# Editing a minibinder against a LexA family protein

A phenylalanine on one of the target's strands offers its ring to the helix of a 73-residue minibinder, while other target strands pair with the binder's backbone. The target is a LexA family protein from Desulfobulbus. The structures here are models, so every effect on binding is a prediction rather than a measurement.

Target sequence: MQPPTARDIEIIGRPEASAGVAVALAVASVSAGFPSPAEDYIEQALDLNDLLITNPPATFFVRVTGTSMIEAGIHPDDILAVDRSREARHGDIVIAIVNGELTVKELATTPVLRLIPRNSAYEPIVLREHDDFEIIGKVTGLVRRFR

Starting binder: RRFPMTQGVEGKNVRATVVNPDDPDDRFELDFPFEDEELPLDPDRLTPAERRRLNEVEAFAVSVIELLEKEDQ

Co-folded model of the target and the binder:
């Protein structure tokens, strides 16, 4: 039994270039035995335009609204980055449109093309030639806000 | 405005935490899977691939913060 998939994700926007936000970059020490100094953050100003130009704006953000991927650590209200410029491969987590509904699933290309939920309460979706579907892009990152 | 960020490697993932400087209970946790085995980071000697990955994480964090701040307005 397939639950309604219209509630899996919500598109909330695309990244835009902005000069107004600088993120302090801290590189955690990976050397054993070094004490972490009181400065856990290493501030590094980066030119956002240079970063966005080298990572083209094929990326979308979606908000997860469903539970079909909970066993993969993707929870309701998470924000996923979806890269449309990369070819999705077997085992990738993807955003897809199936019969007009947006969904996040694991892509399997063998033995047959299908979308696999990472939740045992859901059934895989076998993608046949006559089905109305499109793979939108590969999930490349996740953001979770704690308030 | 600056958002403090801590970034590290945990297993197969690059993970980061970005804190709202105006509210220390308001934070974002970011998770970016590595496709390779766990790699040590040496900030004094980053490979080109490690530098690209760290730049991608930072760009993603900035973009998400900007997007979420626009949504909150």
């Amino acid at each position: 039994m397939q639950p309604p998939t219209a509630r899996d994700i919500e598109i909330i926007g695309r990244p835009e270039a902005s000069a107004g936000v600088a993120v302090a970059l801290a590189v955690a020490s990976v050397s054993a035995g070094f004490p972490s100094p009181a400065e856990d953050y290493i501030e590094q100003a980066l030119d956002l335009n240079d970063l966005l130009i080298t990572n083209p704006p094929a990326t979308f953000f979606v908000r997860v609204t469903g539970t079909s991927m909970i066993e993969a650590g993707i929870h309701p209200d998470d924000i996923l980055a979806v890269d449309r410029s990369r070819e999705a491969r077997h085992g990738d987590i993807v955003i897809a449109i199936v019969n007009g509904e947006l969904t996040v699933k694991e892509l399997a290309t063998t033995p047959v093309l299908r979308l696999i939920p990472r939740n045992s309460a859901y059934e895989p979706i076998v993608l046949r030639e006559h089905d109305d579907f499109e793979i939108i892009g590969k999930v490349t990152g996740l953001v979770r806000r704690f308030r | 405005r600056r958002f403090p960020m801590t970034q590290g490697v945990e297993g197969k993932n690059v993970r980061a935490t970005v804190v709202n400087p105006d509210d220390p209970d308001d934070r974002f946790e970011l998770d970016f899977p590595f496709e390779d085995e766990e790699l040590p980071l040496d900030p004094d000697r980053l490979t080109p691939a490690e530098r690209r990955r760290l730049n991608e994480v930072e760009a993603f964090a900035v973009s998400v913060i900007e997007l979420l701040e626009k949504e909150d307005q």

Edits are always to the binder, and three-letter residue names belong to the target unless marked otherwise. The starting binder is the first running best.

## Trial 1

In the first strand, what happens on changing arginine 2 to methionine and methionine 5 to glutamine? The arginine forms a salt bridge with Glu43. The methionine packs against Val23 and makes backbone hydrogen bonds to Ala24 and Ala26.

Predicted binding is weaker, and the variant cannot be placed reliably. Losing a charge pair or putting a polar amide beside Val23 could be responsible.

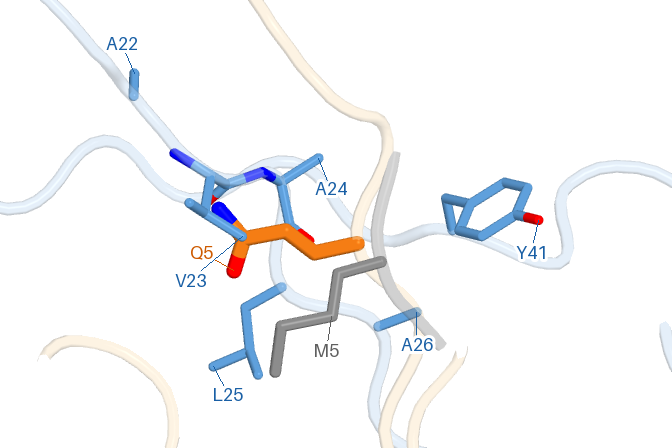
Methionine 5 to glutamine near Val23 and Leu25, overlaid on the earlier pose, with the old side chain gray, the new one orange and target residues blue. Each close-up shows one of several predicted models, with close polar atoms joined by dashes; a bond that most other predictions lack is treated as absent in the text.

## Trial 2

Glutamine 7, in the first strand, makes backbone hydrogen bonds to Ala26 and Ala28, and helix arginine 53 lies near Arg86. What follows from glutamine 7 to leucine with arginine 53 to alanine?

The variant ranks higher and becomes the running best. The pose shifts: the leucine packs against Leu25 without those backbone bonds, and the alanine has no lasting contact. Added hydrophobic packing and relief of charge repulsion are both plausible causes.

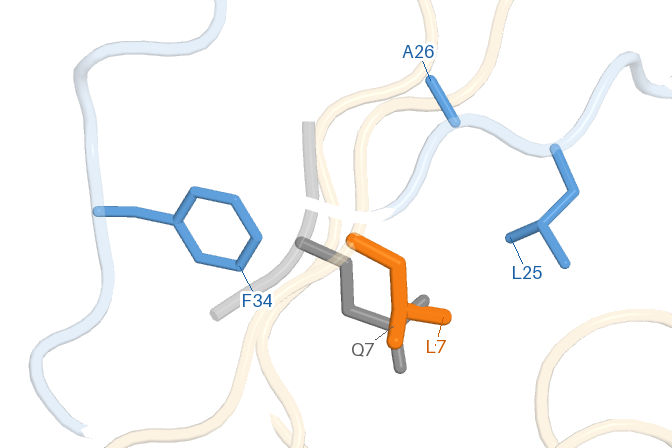
Glutamine 7 to leucine, with Leu25, Ala26 and Phe34.

## Trial 3

How does the design respond to threonine 6 to valine and leucine 41 to aspartate? The strand threonine grazes Ala26, Pro37 and Tyr41, and the loop leucine brushes Val27.

The pair is predicted to destabilize the complex and yields no dependable pose. Valine keeps threonine's shape, so a charge in place of a hydrophobic leucine is the likelier problem.

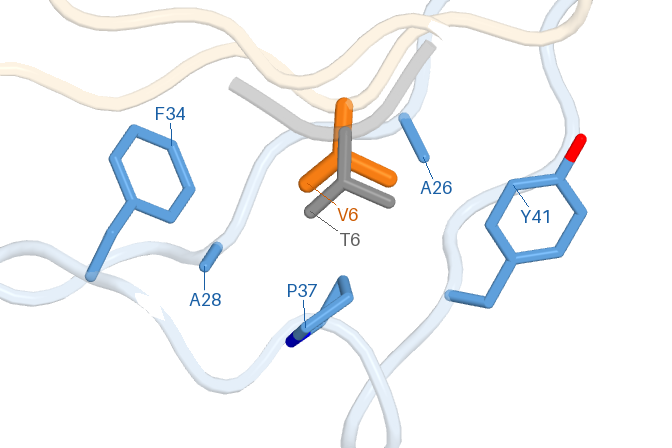
Threonine 6 to valine near Ala26, Pro37 and Tyr41, overlaid on the earlier pose.

## Trial 4

Strand phenylalanine 3 rests on Val21 and pairs its backbone with Ala22 and Ala24, while helix serine 63 lies against Pro15 and Phe61. What comes of phenylalanine 3 to asparagine and serine 63 to glycine?

Predicted binding is much weaker, with the binder's position uncertain. Asparagine probably covers Val21 poorly, and glycine may loosen the helix as well as removing packing.

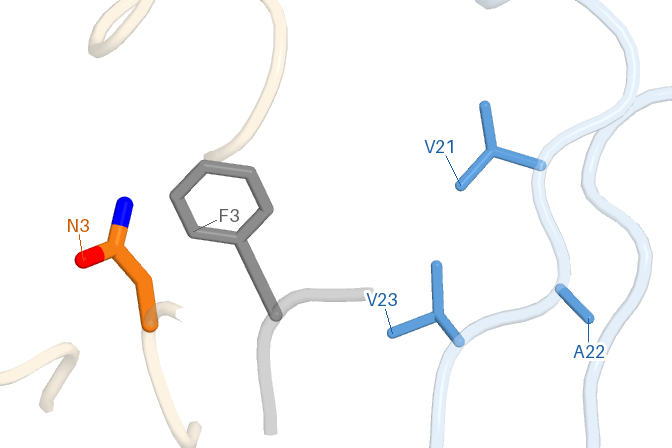
Phenylalanine 3 to asparagine, with Val21, Ala22 and Val23.

## Trial 5

What is the joint effect of threonine 6 to isoleucine, arginine 27 to tyrosine, glutamate 58 to alanine and glutamate 66 to alanine? The threonine skims Ala26, Pro37 and Tyr41, and the third-strand arginine packs and backbone-bonds with Phe146. In the helix, glutamate 58 meets Leu51, and glutamate 66 contacts Val21 and hydrogen-bonds to Ser18.

Together they are predicted to stabilize the complex, and all are carried forward. The isoleucine grazes Ala26, and the tyrosine keeps both Phe146 contacts. Alanine 58 packs on Leu48, alanine 66 brushes Val21, and binder Val62 gains Ala22. Removing charges beside hydrophobic residues may help, though no edit can be singled out.

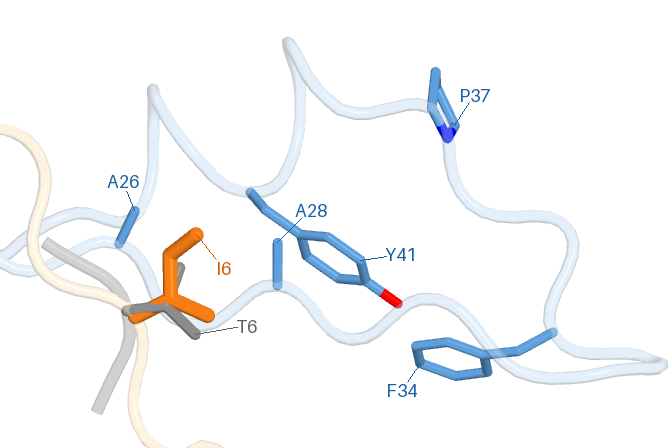
Threonine 6 to isoleucine, with Ala26, Pro37 and Tyr41.

## Trial 6

Phenylalanine 28, in the third strand, packs against Val143 and Arg145, and loop leucine 46 lightly touches the target's Leu46. How do phenylalanine 28 to valine and leucine 46 to isoleucine fare?

They rank far lower, and no reliable pose emerges. Valine likely cannot span the surface the ring covers, although the loop edit may contribute.

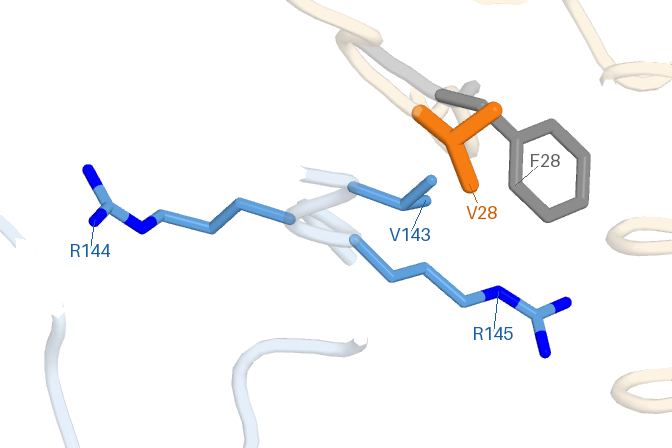
Phenylalanine 28 to valine, with Val143, Arg144 and Arg145.

## Trial 7

What results from methionine 5 to valine and valine 64 to asparagine? The methionine now packs on both Val23 and Leu25, keeping its backbone bonds, and the helix valine sits against Phe61 and Val143.

This combination is predicted to be highly damaging and leaves the pose unresolved. Valine lacks methionine's reach, and asparagine brings polarity to a nonpolar patch. Either could explain the drop.

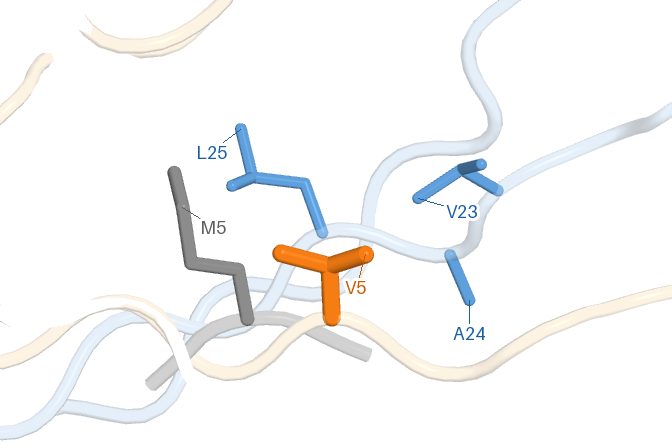
Methionine 5 to valine, with Val23, Ala24 and Leu25.

## Trial 8

Methionine 5 covers Val23 and Leu25, and third-strand leucine 30 covers Val143. What if the edits are methionine 5 to serine and leucine 30 to asparagine?

The variant is predicted to bind far more weakly, with no trustworthy placement. Both edits make a hydrophobic side chain polar, probably stripping packing from two strands at once.

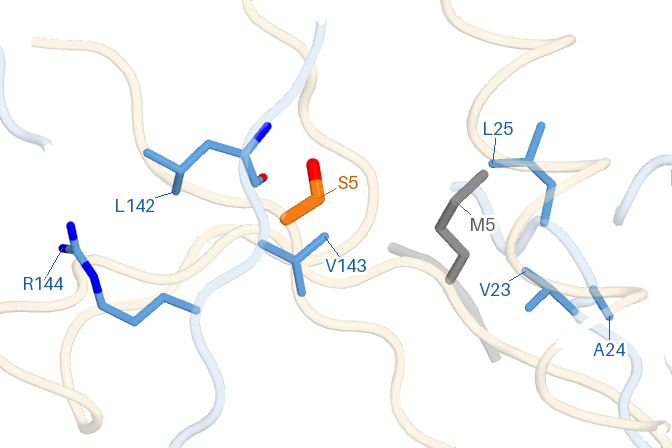
Methionine 5 to serine near Val23, Leu25 and Val143, overlaid on the earlier pose.

## Trial 9

In the helix, arginine 51 grazes Leu46, and aspartate 72 forms salt bridges with Arg145 and Arg147. Where do arginine 51 to tyrosine and aspartate 72 to serine leave the design?

It ranks lower. The tyrosine only skims Leu48, and the serine holds no steady contact. Losing the charge that complements these target arginines is the likely cost.

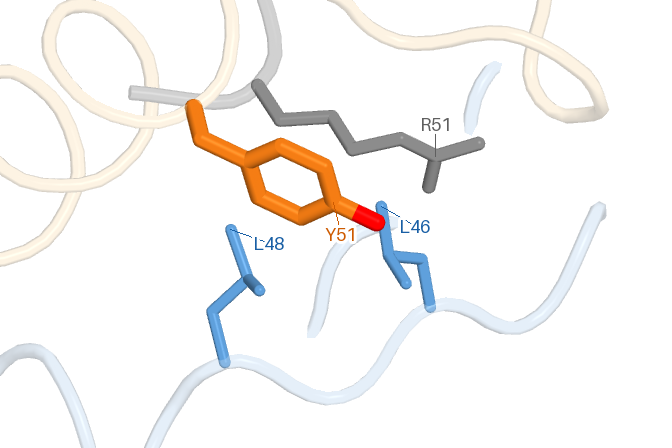
Arginine 51 to tyrosine, with Leu46 and Leu48.

## Trial 10

What do aspartate 26 to glutamine and leucine 67 to asparagine do? The loop aspartate pairs with Arg145, and the helix leucine packs against Phe61.

They are predicted to destabilize the complex severely, and the binder cannot be positioned with confidence. Neutral amides presumably replace neither the salt bridge nor the hydrophobic contact.

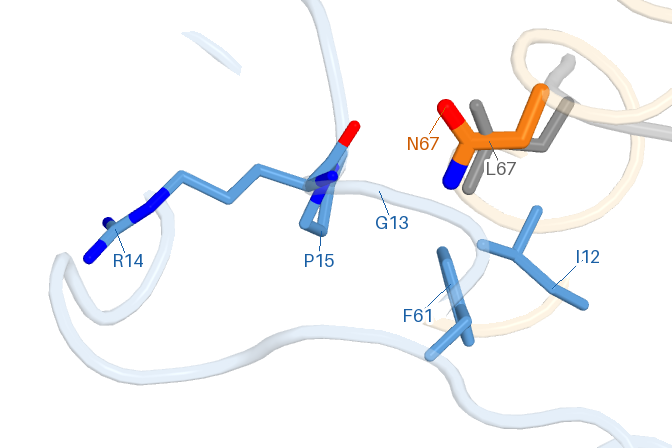
Leucine 67 to asparagine, with Ile12, Pro15 and Phe61.

## Trial 11

Arginine 2 now only brushes Ala22 and Ala24, while helix glutamate 71 forms a salt bridge with Arg63. What follows from arginine 2 to asparagine and glutamate 71 to threonine?

Predicted binding is weaker. The asparagine grazes Ala22 and Asn49, and the threonine has no persistent contact, which points to the lost salt bridge as a cause.

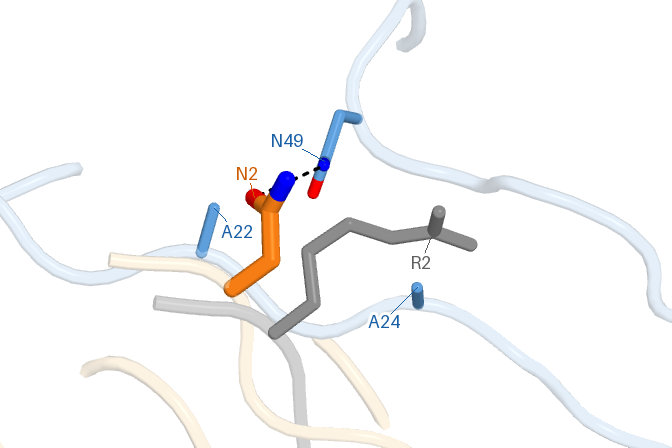
Arginine 2 to asparagine, with Ala22, Ala24 and Asn49.

## Trial 12

How does the design fare with isoleucine 6 to valine and proline 33 to histidine? The isoleucine just reaches Ala26, and the third-strand proline has no steady contact.

It is predicted to bind more tightly and becomes the running best. The valine packs against Pro35, Ser36, Pro37 and Tyr41, and the histidine makes a backbone hydrogen bond to Thr140. Binder Leu7 recovers the backbone bonds to Ala26 and Ala28, and binder Phe32 gains Ala81.

Proline lacks a backbone NH, so replacing it may extend the strand pairing, though both edits could contribute. Valine's fit here also casts suspicion on aspartate 41 in trial 3.

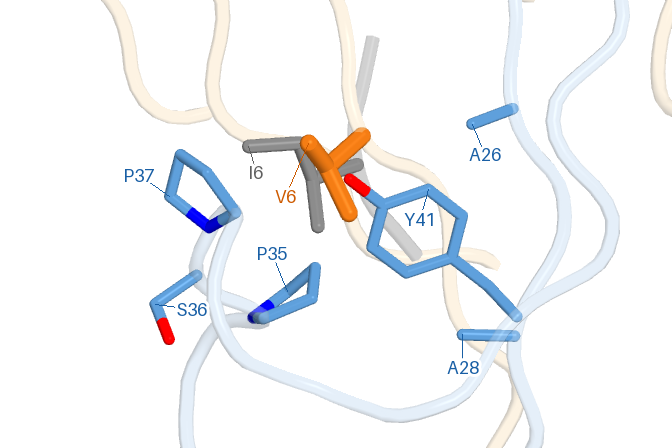
Isoleucine 6 to valine, with Pro35, Ser36, Pro37 and Tyr41.

## Trial 13

In the helix, alanine 61 skims Val23 and glutamate 71 pairs with Arg63. What is the effect of alanine 61 to tryptophan with glutamate 71 to glutamine?

The variant ranks lower. The tryptophan still only skims Val23, and the salt bridge becomes a hydrogen bond. Binder Val64 gains Ile79, but binder Arg1 loses its backbone bonds to Gly20 and Ala22, and binder Phe3 leaves Val21. The bulky ring may disturb the first strand, adding to the lost charge.

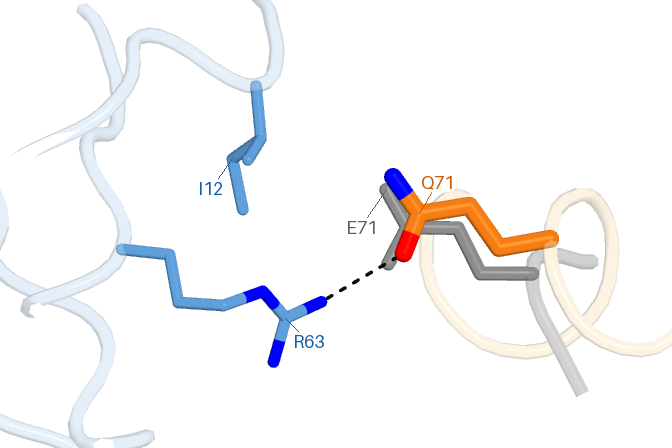
Glutamate 71 to glutamine, with Ile12 and Arg63.

## Trial 14

What happens with glycine 8 to alanine and alanine 66 to phenylalanine? The strand glycine lightly touches Ala28, Val30 and Pro35, and the helix alanine grazes Ser18 and Val21.

Weaker binding is predicted. Alanine 8 makes no lasting contact, and the phenylalanine merely brushes Val21. Binder Arg1 loses its bond to Gly20, and binder Val6 and Thr17 lose Pro35. The added bulk seems to unsettle neighbors without adding packing.

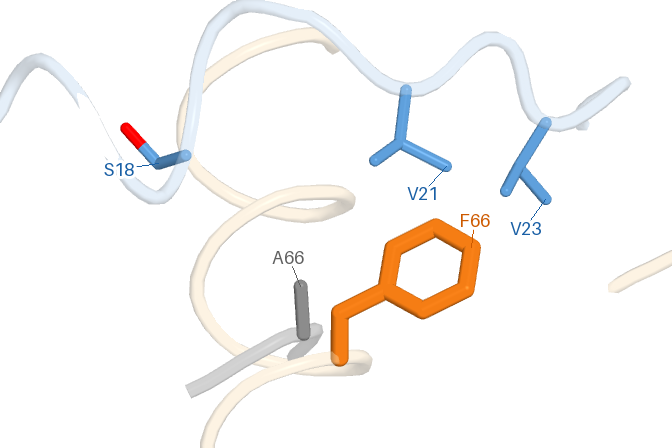
Alanine 66 to phenylalanine, with Ser18, Val21 and Val23.

## Trial 15

In the first strand, arginine 1 makes backbone bonds to Gly20 and Ala22, and glutamate 10 packs on Ala32. What comes of arginine 1 to glutamate and glutamate 10 to arginine?

These charge reversals rank far lower. The pose shifts, glutamate 1 only grazes Ala22, and arginine 10 packs on Phe34. Binder Val6 and Thr17 lose Pro35, and binder Glu29 loses Phe34. The lost contacts may account for the drop, but do not reveal which edit triggers it.

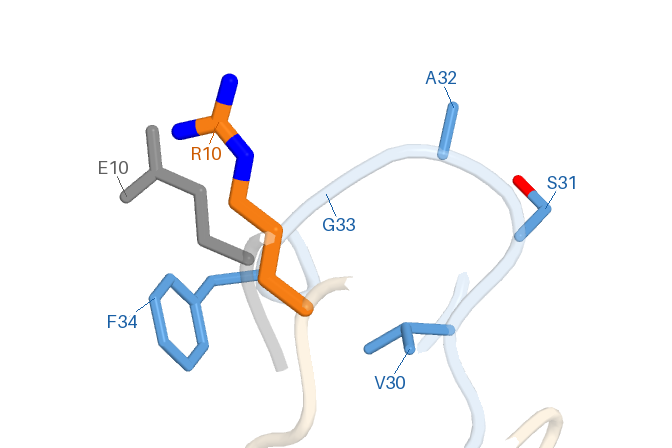
Glutamate 10 to arginine, with Ala32, Gly33 and Phe34.

## Trial 16

What do phenylalanine 3 to tryptophan and glutamate 71 to valine bring? The phenylalanine packs on Val21 and backbone-bonds to Ala22 and Ala24, and the glutamate pairs with Arg63.

The edits are predicted to be damaging. Tryptophan keeps the backbone bonds but loses Val21, and valine only brushes Arg63. Binder Phe60 trades Val143 for Thr59, and binder Asp26 stops packing on Arg147. A poorer ring fit and the missing salt bridge may both count.

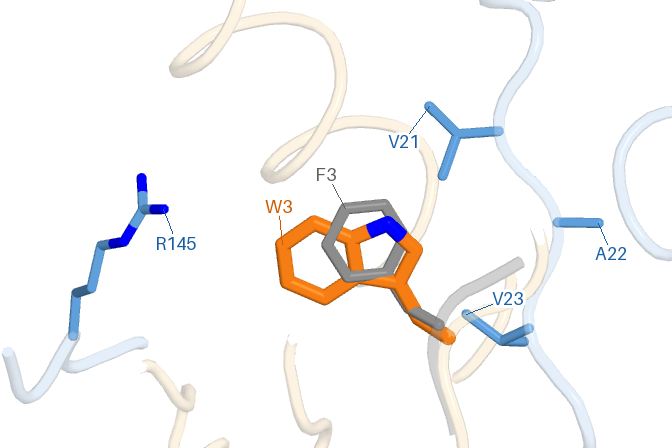
Phenylalanine 3 to tryptophan, with Val21, Ala22 and Val23.

## Trial 17

First-strand valine 9 grazes Val30, and tyrosine 27 packs and backbone-bonds with Phe146. What results from valine 9 to proline and tyrosine 27 to arginine?

Predicted binding is stronger, and both edits are kept. The proline brushes Ser31, and the restored arginine holds the same Phe146 contacts. Binder Asp36 loses a salt bridge with Arg89, and binder Leu41 leaves Val27. The contacts do not explain the gain.

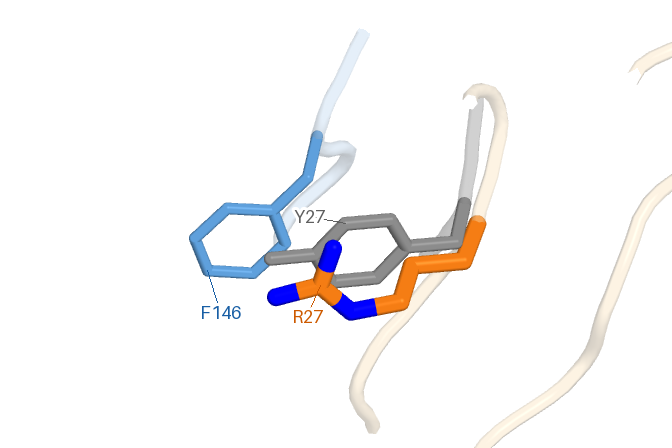
Tyrosine 27 to arginine, with Phe146.

## What this target wants from a binder

The trial 17 design is the overall best, ranking far higher than the start, with a confidently modeled interface.

Final binder: RRFPMVLGPEGKNVRATVVNPDDPDDRFELDFHFEDEELPLDPDRLTPAERRALNEVAAFAVSVIALLEKEDQ

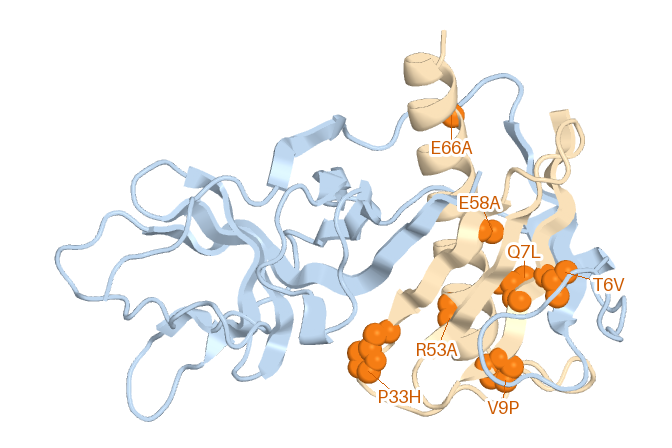
The final complex, with the target pale blue, the binder pale orange and side chains that differ from the start as orange spheres.

Edits always came in groups, so single-position preferences are inferences. The predictions favor backbone pairing along two stretches of the target: binder positions 1, 3, 5 and 7 with Gly20 to Ala28, and positions 27, 29, 31 and 33 with Phe146 back to Thr140.

They also favor well-fitted hydrophobic side chains. On the binder's strands, these are Phe3 against Val21, Met5 against Val23 and Leu25, Val6 against Pro35 and Pro37, Leu7 against Leu25, and Phe28 and Leu30 against Val143. On its helix, Val64 covers Phe61 and Leu67 meets Ile12, while alanine suits positions 53, 58 and 66. Acidic side chains are favored at binder positions 26, 71 and 72, facing Arg145, Arg63 and Arg147.

The predictions argue against shrinking the hydrophobic anchors or making them polar, neutralizing those acids, and reversing the charges at binder positions 1 and 10 together. They also discourage proline at 33, tryptophan at 3, and large rings at 61 or 66.